# Minibinder edits against a glutaredoxin domain-containing protein

The target was a glutaredoxin domain-containing protein.

Target sequence: MDVVIYSRRDCLETAVMRDYLTRMGVDFRELAVDGDAGARLAWEDLDGQVTPLLVIDQRRIVRGLDLTRLDQIFGFIGC

Starting minibinder: SARERYKRTLEFIIRILEHEGSGREAIQEARRMLDRADEGVDEREFERLRALILSSGSMFAEVLARHLTKAYEEARREEAQ

The predicted pose of the binder on its target:
Amino acid sequence: MDVVIYSRRDCLETAVMRDYLTRMGVDFRELAVDGDAGARLAWEDLDGQVTPLLVIDQRRIVRGLDLTRLDQIFGFIGC
Amino acid sequence: SARERYKRTLEFIIRILEHEGSGREAIQEARRMLDRADEGVDEREFERLRALILSSGSMFAEVLARHLTKAYEEARREEAQ
């Protein structure tokens, strides 16, 4: 499973997203749109209007901290 | 404004705890604080909410408490000006 978070510094929703994924045992990498031009361009190509923006296996996108959708994707794995 | 960020942090705390179904006392306190936020921030309310969050059993307790503290301190400094 390939999980990427597009993030900004000082984003509370991103902080909660990190804790969620860590708690669920999901490995991820993070690309900072406010500190890396390549990350900014990739995020814009995904219609990036919000952070966090989560990309799973290069195809499934979760926009913002959508806990209901995160629970549907990951929420029952850690049981 | 720092006050507006403080109110948004309180709303976010409520949203997260309600989603988890945990921290009923913390939710109640945050709602009371949100209702009074335009009157100013209060140290006793802040410390009580922080303690309730940390004892809530939420998987996000530490990150929520940390961001509440930051938002409170910013709002307190803004009021002191």
């Amino acid at each position: 499973m390939d999980v990427v978070i597009y993030s900004r510094r000082d984003c509370l929703e991103t902080a909660v997203m990190r804790d969620y994924l860590t708690r669920m045992g999901v490995d991820f990498r993070e690309l900072a749109v406010d500190g890396d031009a390549g990350a900014r361009l990739a995020w814009e190509d995904l219609d990036g209007q919000v952070t966090p923006l989560l990309v799973i296996d290069q195809r499934r996108i979760v926009r913002g901290l959508d806990l209901t959708r995160l629970d549907q994707i990951f929420g029952f794995i850690g049981c | 404004s720092a006050r507006e960020r403080y109110k948004r942090t309180l709303e976010f705390i409520i949203r997260i705890l309600e989603h988890e179904g945990s921290g009923r006392e913390a939710i109640q306190e945050a709602r009371r604080m949100l209702d009074r936020a335009d009157e100013g921030v209060d140290e006793r309310e802040f410390e009580r909410l922080r303690a309730l969050i940390l004892s809530s059993g939420s998987m996000f307790a530490e990150v929520l408490a940390r961001h509440l503290t930051k938002a409170y301190e910013e709002a307190r400094r803004e009021e002191a000006q």

All structures and outcomes described here were computed rather than measured, and real binding may differ.

Trial 1. With F12Y, predicted binding worsened. Binder Phe12, on helix 1, had rested against target Leu12, Glu13, Val16 and Leu65, whereas the tyrosine variant could not be placed reliably on the target. The added hydroxyl may have been too bulky or too polar for this largely hydrophobic patch. The starting design was retained.

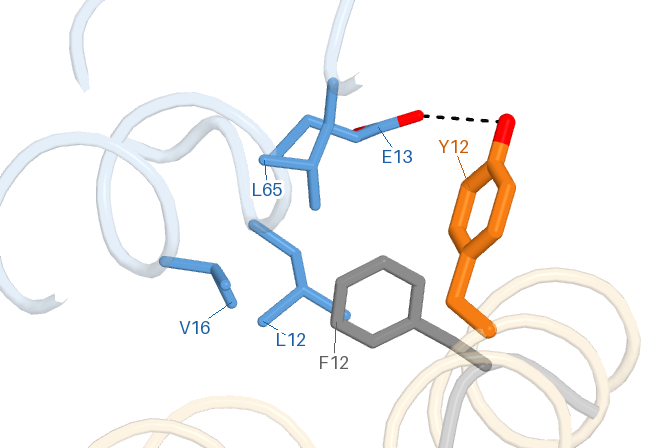
F12Y, with the old side chain in gray, the new one in orange and target Leu12, Glu13, Val16 and Leu65 in blue. Throughout, dashed lines are the polar contacts of just the one model drawn; a bond that most other predictions lack is treated as absent in the text.

Trial 2. Under R15N, the computed affinity moved downward. Binder Arg15, on helix 1, had formed a salt bridge with target Glu13 and a hydrogen bond to the backbone of target Leu65. The variant's position was uncertain, but a short, neutral asparagine probably lacked the reach and charge to replace these interactions. Arg15 stayed.

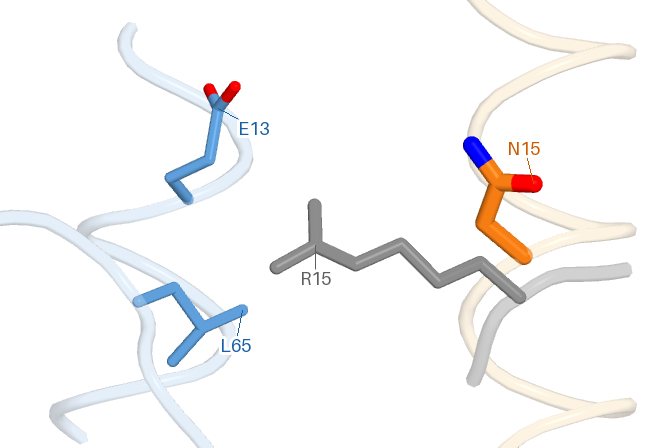
R15N beside target Glu13 and Leu65.

Trial 3. With H19L, the binder was expected to bind less tightly. Its His19, on helix 1, had lain against target Leu67 and hydrogen-bonded to target Asp71, and no dependable complex emerged after the edit. A leucine side chain cannot form hydrogen bonds, which suggested that the polar contact mattered. The edit was dropped.

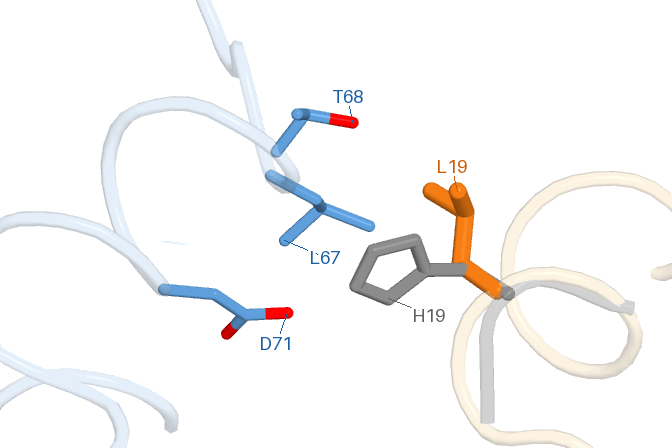
H19L laid onto the earlier design's pose, with target Leu67, Thr68 and Asp71.

Trial 4. V63Y impaired predicted binding to the target. Binder Val63, on helix 4, had touched target Ala15 and Asp19, while the variant had no well-defined binding position. There was probably too little room for an aromatic ring against the target helix, and the edit was discarded.

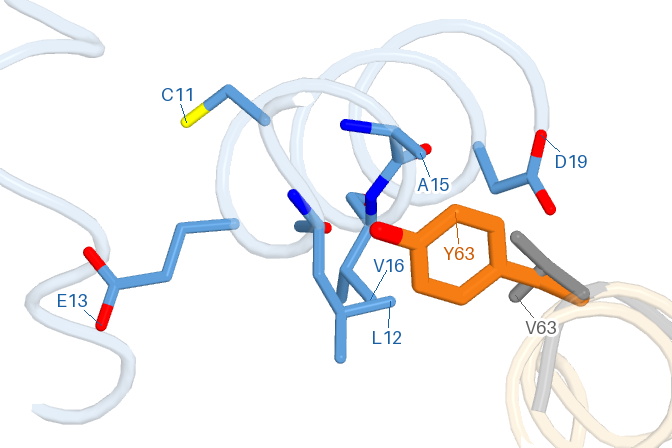
V63Y overlaid on the earlier design's pose, with target Cys11, Leu12, Glu13, Ala15, Val16 and Asp19.

Trial 5. With F12T, modelled binding came out stronger than for the best design so far. Binder Thr12 kept the contact with target Leu12 but gave up those with Glu13, Val16 and Leu65. Binder Ile16 now met target Val16 and Leu65, and binder Leu64 reached target Leu12, although binder Val63 lost touch with target Asp19. Removing the ring may have let neighbouring side chains settle onto the target. F12T was carried forward.

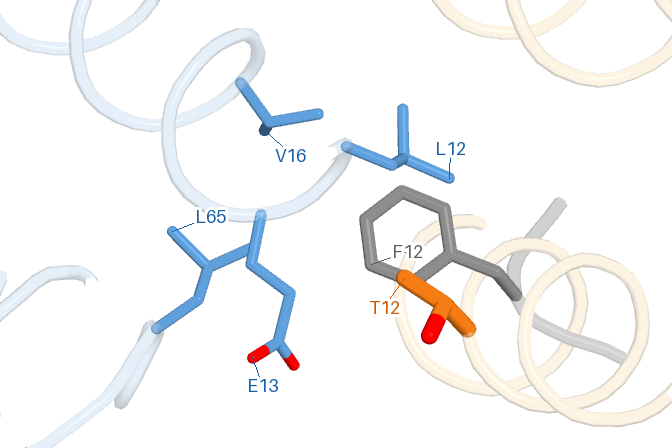
F12T with target Leu12, Glu13, Val16 and Leu65.

Trial 6. The E74A mutant was predicted to bind much as the best design so far did. Neither glutamate nor alanine at this position on binder helix 4 made a lasting contact with the target, so the charge appeared dispensable. The edit was not kept.

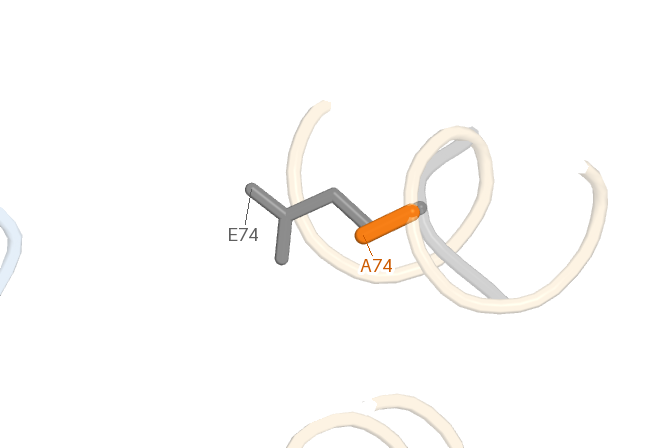
E74A, with no target residue close enough to be drawn.

Trial 7. With F60L, predicted binding worsened sharply. Phe60, in a binder loop, had nestled against target Val16, Asp19 and Tyr20, and the leucine variant found no convincing fit. Leucine is hydrophobic too, so the broad, flat ring was probably what suited this stretch of target helix. Phe60 was retained.

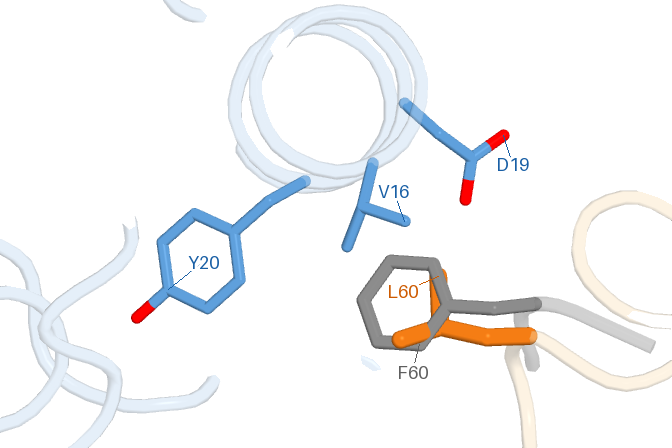
F60L against target Val16, Asp19 and Tyr20.

Trial 8. Under T12H, the modelled affinity fell. Binder Thr12 had contacted target Leu12, but with histidine the arrangement of the complex was uncertain. A ring here may have restored the crowding that threonine seemed to relieve. Thr12 stayed.

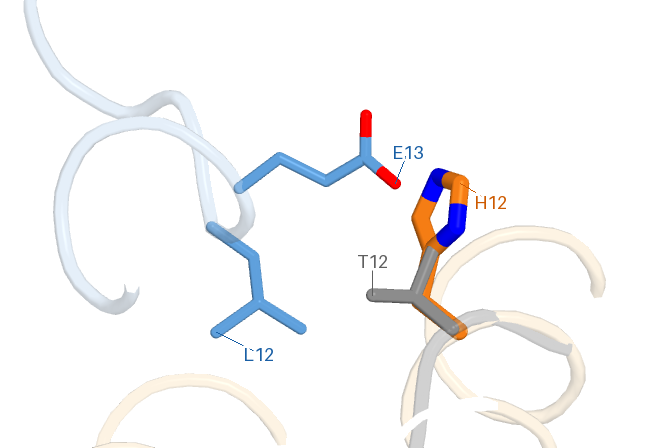
T12H near target Leu12 and Glu13.

Trial 9. With I16V, the binder was expected to bind much more tightly. Its Ile16, on helix 1, had touched target Val16 and Leu65, while valine, one carbon smaller, touched only target Val16. The trimmed side chain may have let the helix sit more comfortably, though the contacts alone did not explain so large a gain. I16V was carried forward alongside F12T.

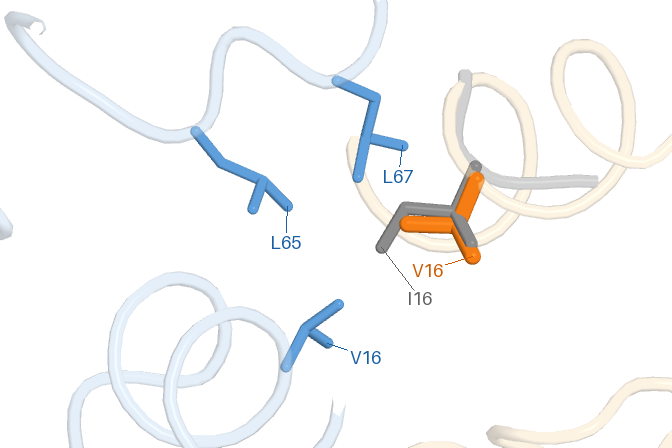
I16V with target Val16, Leu65 and Leu67.

Trial 10. V63T improved predicted binding to the target. Binder Thr63 preserved valine's contact with target Ala15 and added a hydrogen bond to target Asp19. Threonine has nearly the shape of valine, with a hydroxyl in place of a methyl group, so it probably gave the carboxylate a partner without adding bulk. V63T joined the best design so far.

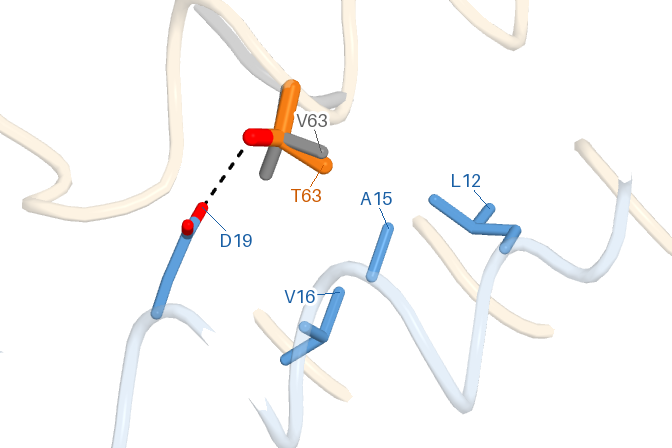
V63T with target Leu12, Ala15, Val16 and Asp19.

Trial 11. With T9D, computed binding came out about equal to that of the best design so far. Binder Thr9, on helix 1, had only grazed target Leu12. Aspartate made fuller contact with it, and binder Thr12 also reached target Glu13. A charged group beside a leucine presumably offered little, and the edit was not adopted.

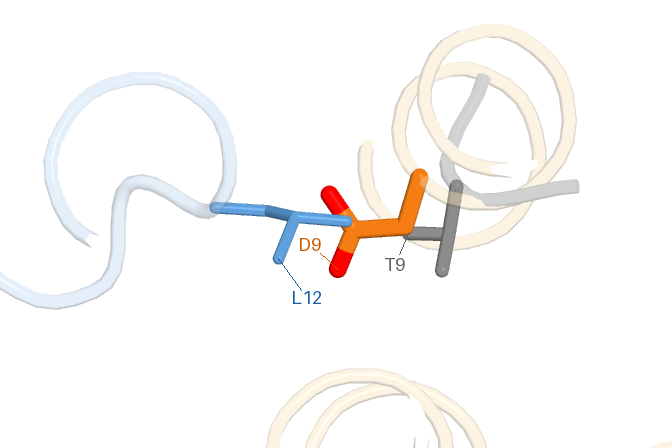
T9D beside target Leu12.

Trial 12. The R5E mutant was expected to bind about as avidly as the best design so far. This position on binder helix 1 had no stable target contact before or after, which probably explained why reversing its charge mattered so little. Arg5 was retained.

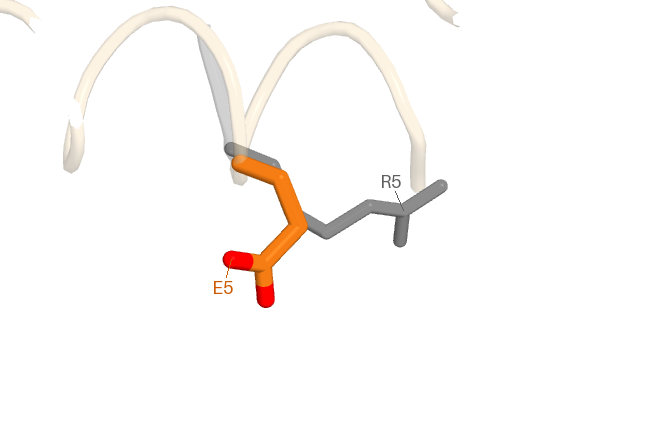
R5E, with no target residue near enough to show.

Trial 13. With T12H, now tried on the design carrying I16V and V63T, predicted binding worsened. Binder His12 leaned on target Glu13 and lost threonine's contact with target Leu12. The ring seemed to fit poorly in both backgrounds, and Thr12 again stayed.

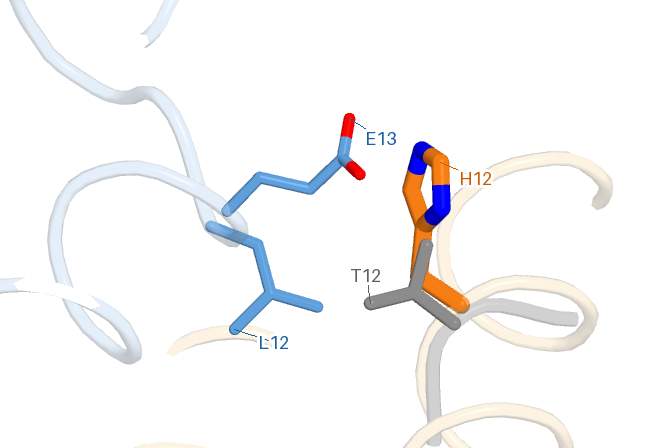
T12H with target Leu12 and Glu13.

Trial 14. Under R44E, the computed affinity did not move appreciably. Binder Arg44, on helix 3, had no consistent contact with the target, and glutamate gained none, so the charge there appeared unimportant to the interface. The edit was set aside.

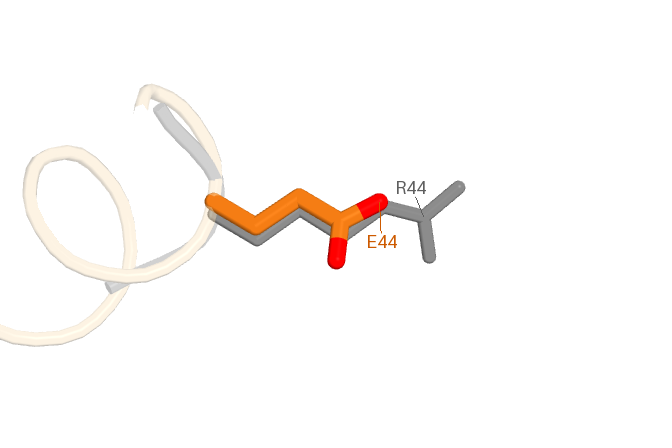
R44E, with no target residue within drawing distance.

Trial 15. With F60V, the binder was expected to bind less tightly. Its Val60 still touched target Asp19 and Tyr20 but no longer reached target Val16. Elsewhere, binder Glu20 gained a hydrogen bond to target Tyr20, and binder Met59 gained a contact with that tyrosine and a backbone hydrogen bond to target Arg23. These additions apparently could not make up for the missing ring, which leucine had also failed to replace. Phe60 stayed.

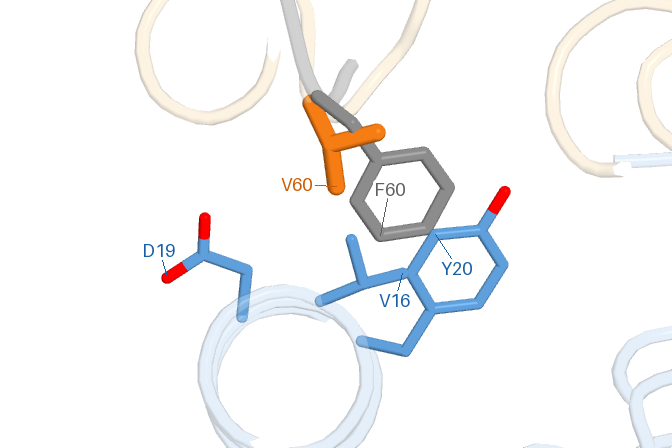
F60V against target Val16, Asp19 and Tyr20.

Trial 16. D42S left predicted binding essentially where it was. Neither aspartate nor serine in this binder loop engaged the target in a sustained way, so there was probably little to gain or lose. Asp42 was kept.

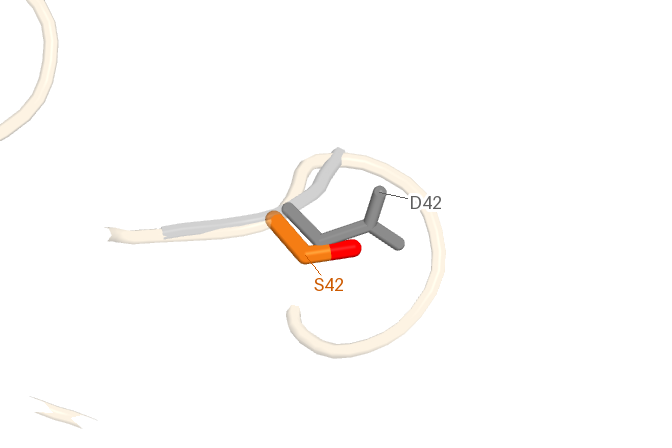
D42S, with no target residue close enough to appear.

Trial 17. With T12R, modelled binding came out weaker than for the best design so far. Binder Arg12 kept the contact with target Leu12 and added both packing and a salt bridge with target Glu13, so the contacts did not account for the loss. Size was a plausible cause, since phenylalanine, tyrosine and histidine had also been less favourable here than threonine. The edit was dropped.

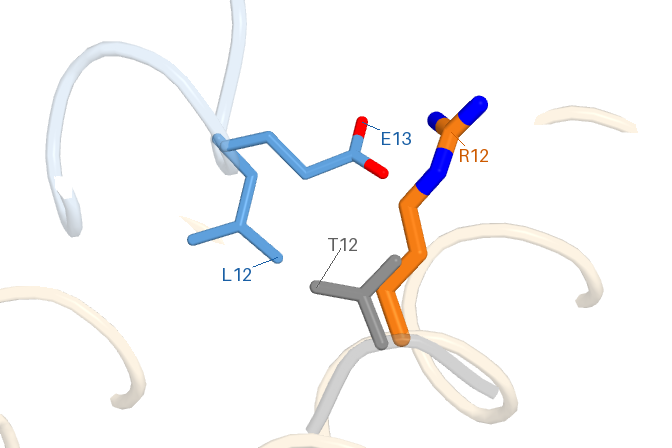
T12R with target Leu12 and Glu13.

Trial 18. The Y72F mutant was predicted to bind about as well as the best design so far. Neither ring at this position on binder helix 4 held a contact with the target, so the hydroxyl seemed to play no part in binding. Tyr72 was retained.

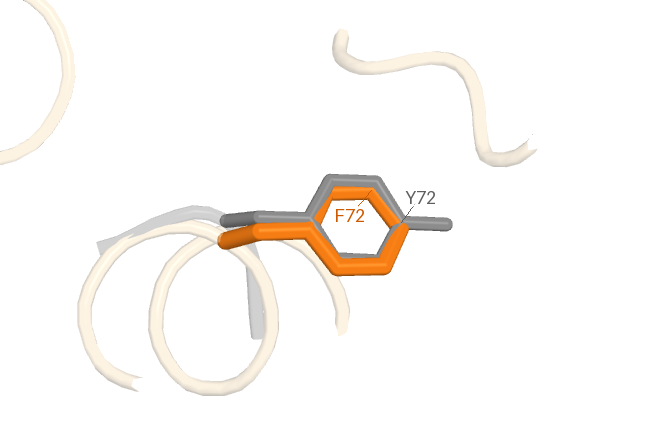
Y72F, with no target residue near enough to be drawn.

The best design overall carried F12T, I16V and V63T. It was predicted to bind far better than the starting design, and its interface was modelled with confidence.

Final sequence: SARERYKRTLETIIRVLEHEGSGREAIQEARRMLDRADEGVDEREFERLRALILSSGSMFAETLARHLTKAYEEARREEAQ

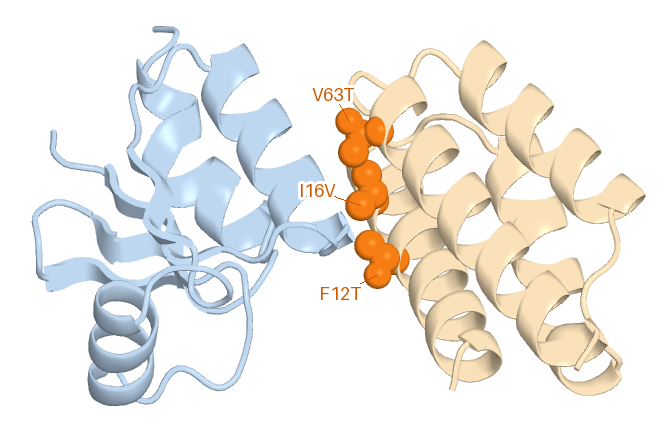
The whole final complex, with the target in pale blue, the binder in pale orange and the side chains changed by F12T, I16V and V63T as orange spheres.

The predictions favoured compact binder side chains facing the target helix that bears Leu12, Ala15, Val16 and Asp19. These were threonine at position 12 against target Leu12, valine at 16 against target Val16, and threonine at 63, which touched target Ala15 and hydrogen-bonded to target Asp19. Binder position 60 did best with an aromatic ring spanning target Val16, Asp19 and Tyr20. Position 15 suited a long, positive arginine paired with target Glu13, and position 19 a histidine able both to touch target Leu67 and to hydrogen-bond to target Asp71.

Binder Met59 against target Arg23, binder Leu64 and His67 around target Leu12, and a salt bridge from binder Lys70 to target Asp10 completed the interface, although no alternatives were tried there. Edits at binder positions 5, 9, 42, 44, 72 and 74 made little predicted difference. The predictions argued against bulky side chains at 12 and 63, aliphatic replacements for Phe60, and removing the polar interactions of Arg15 or His19.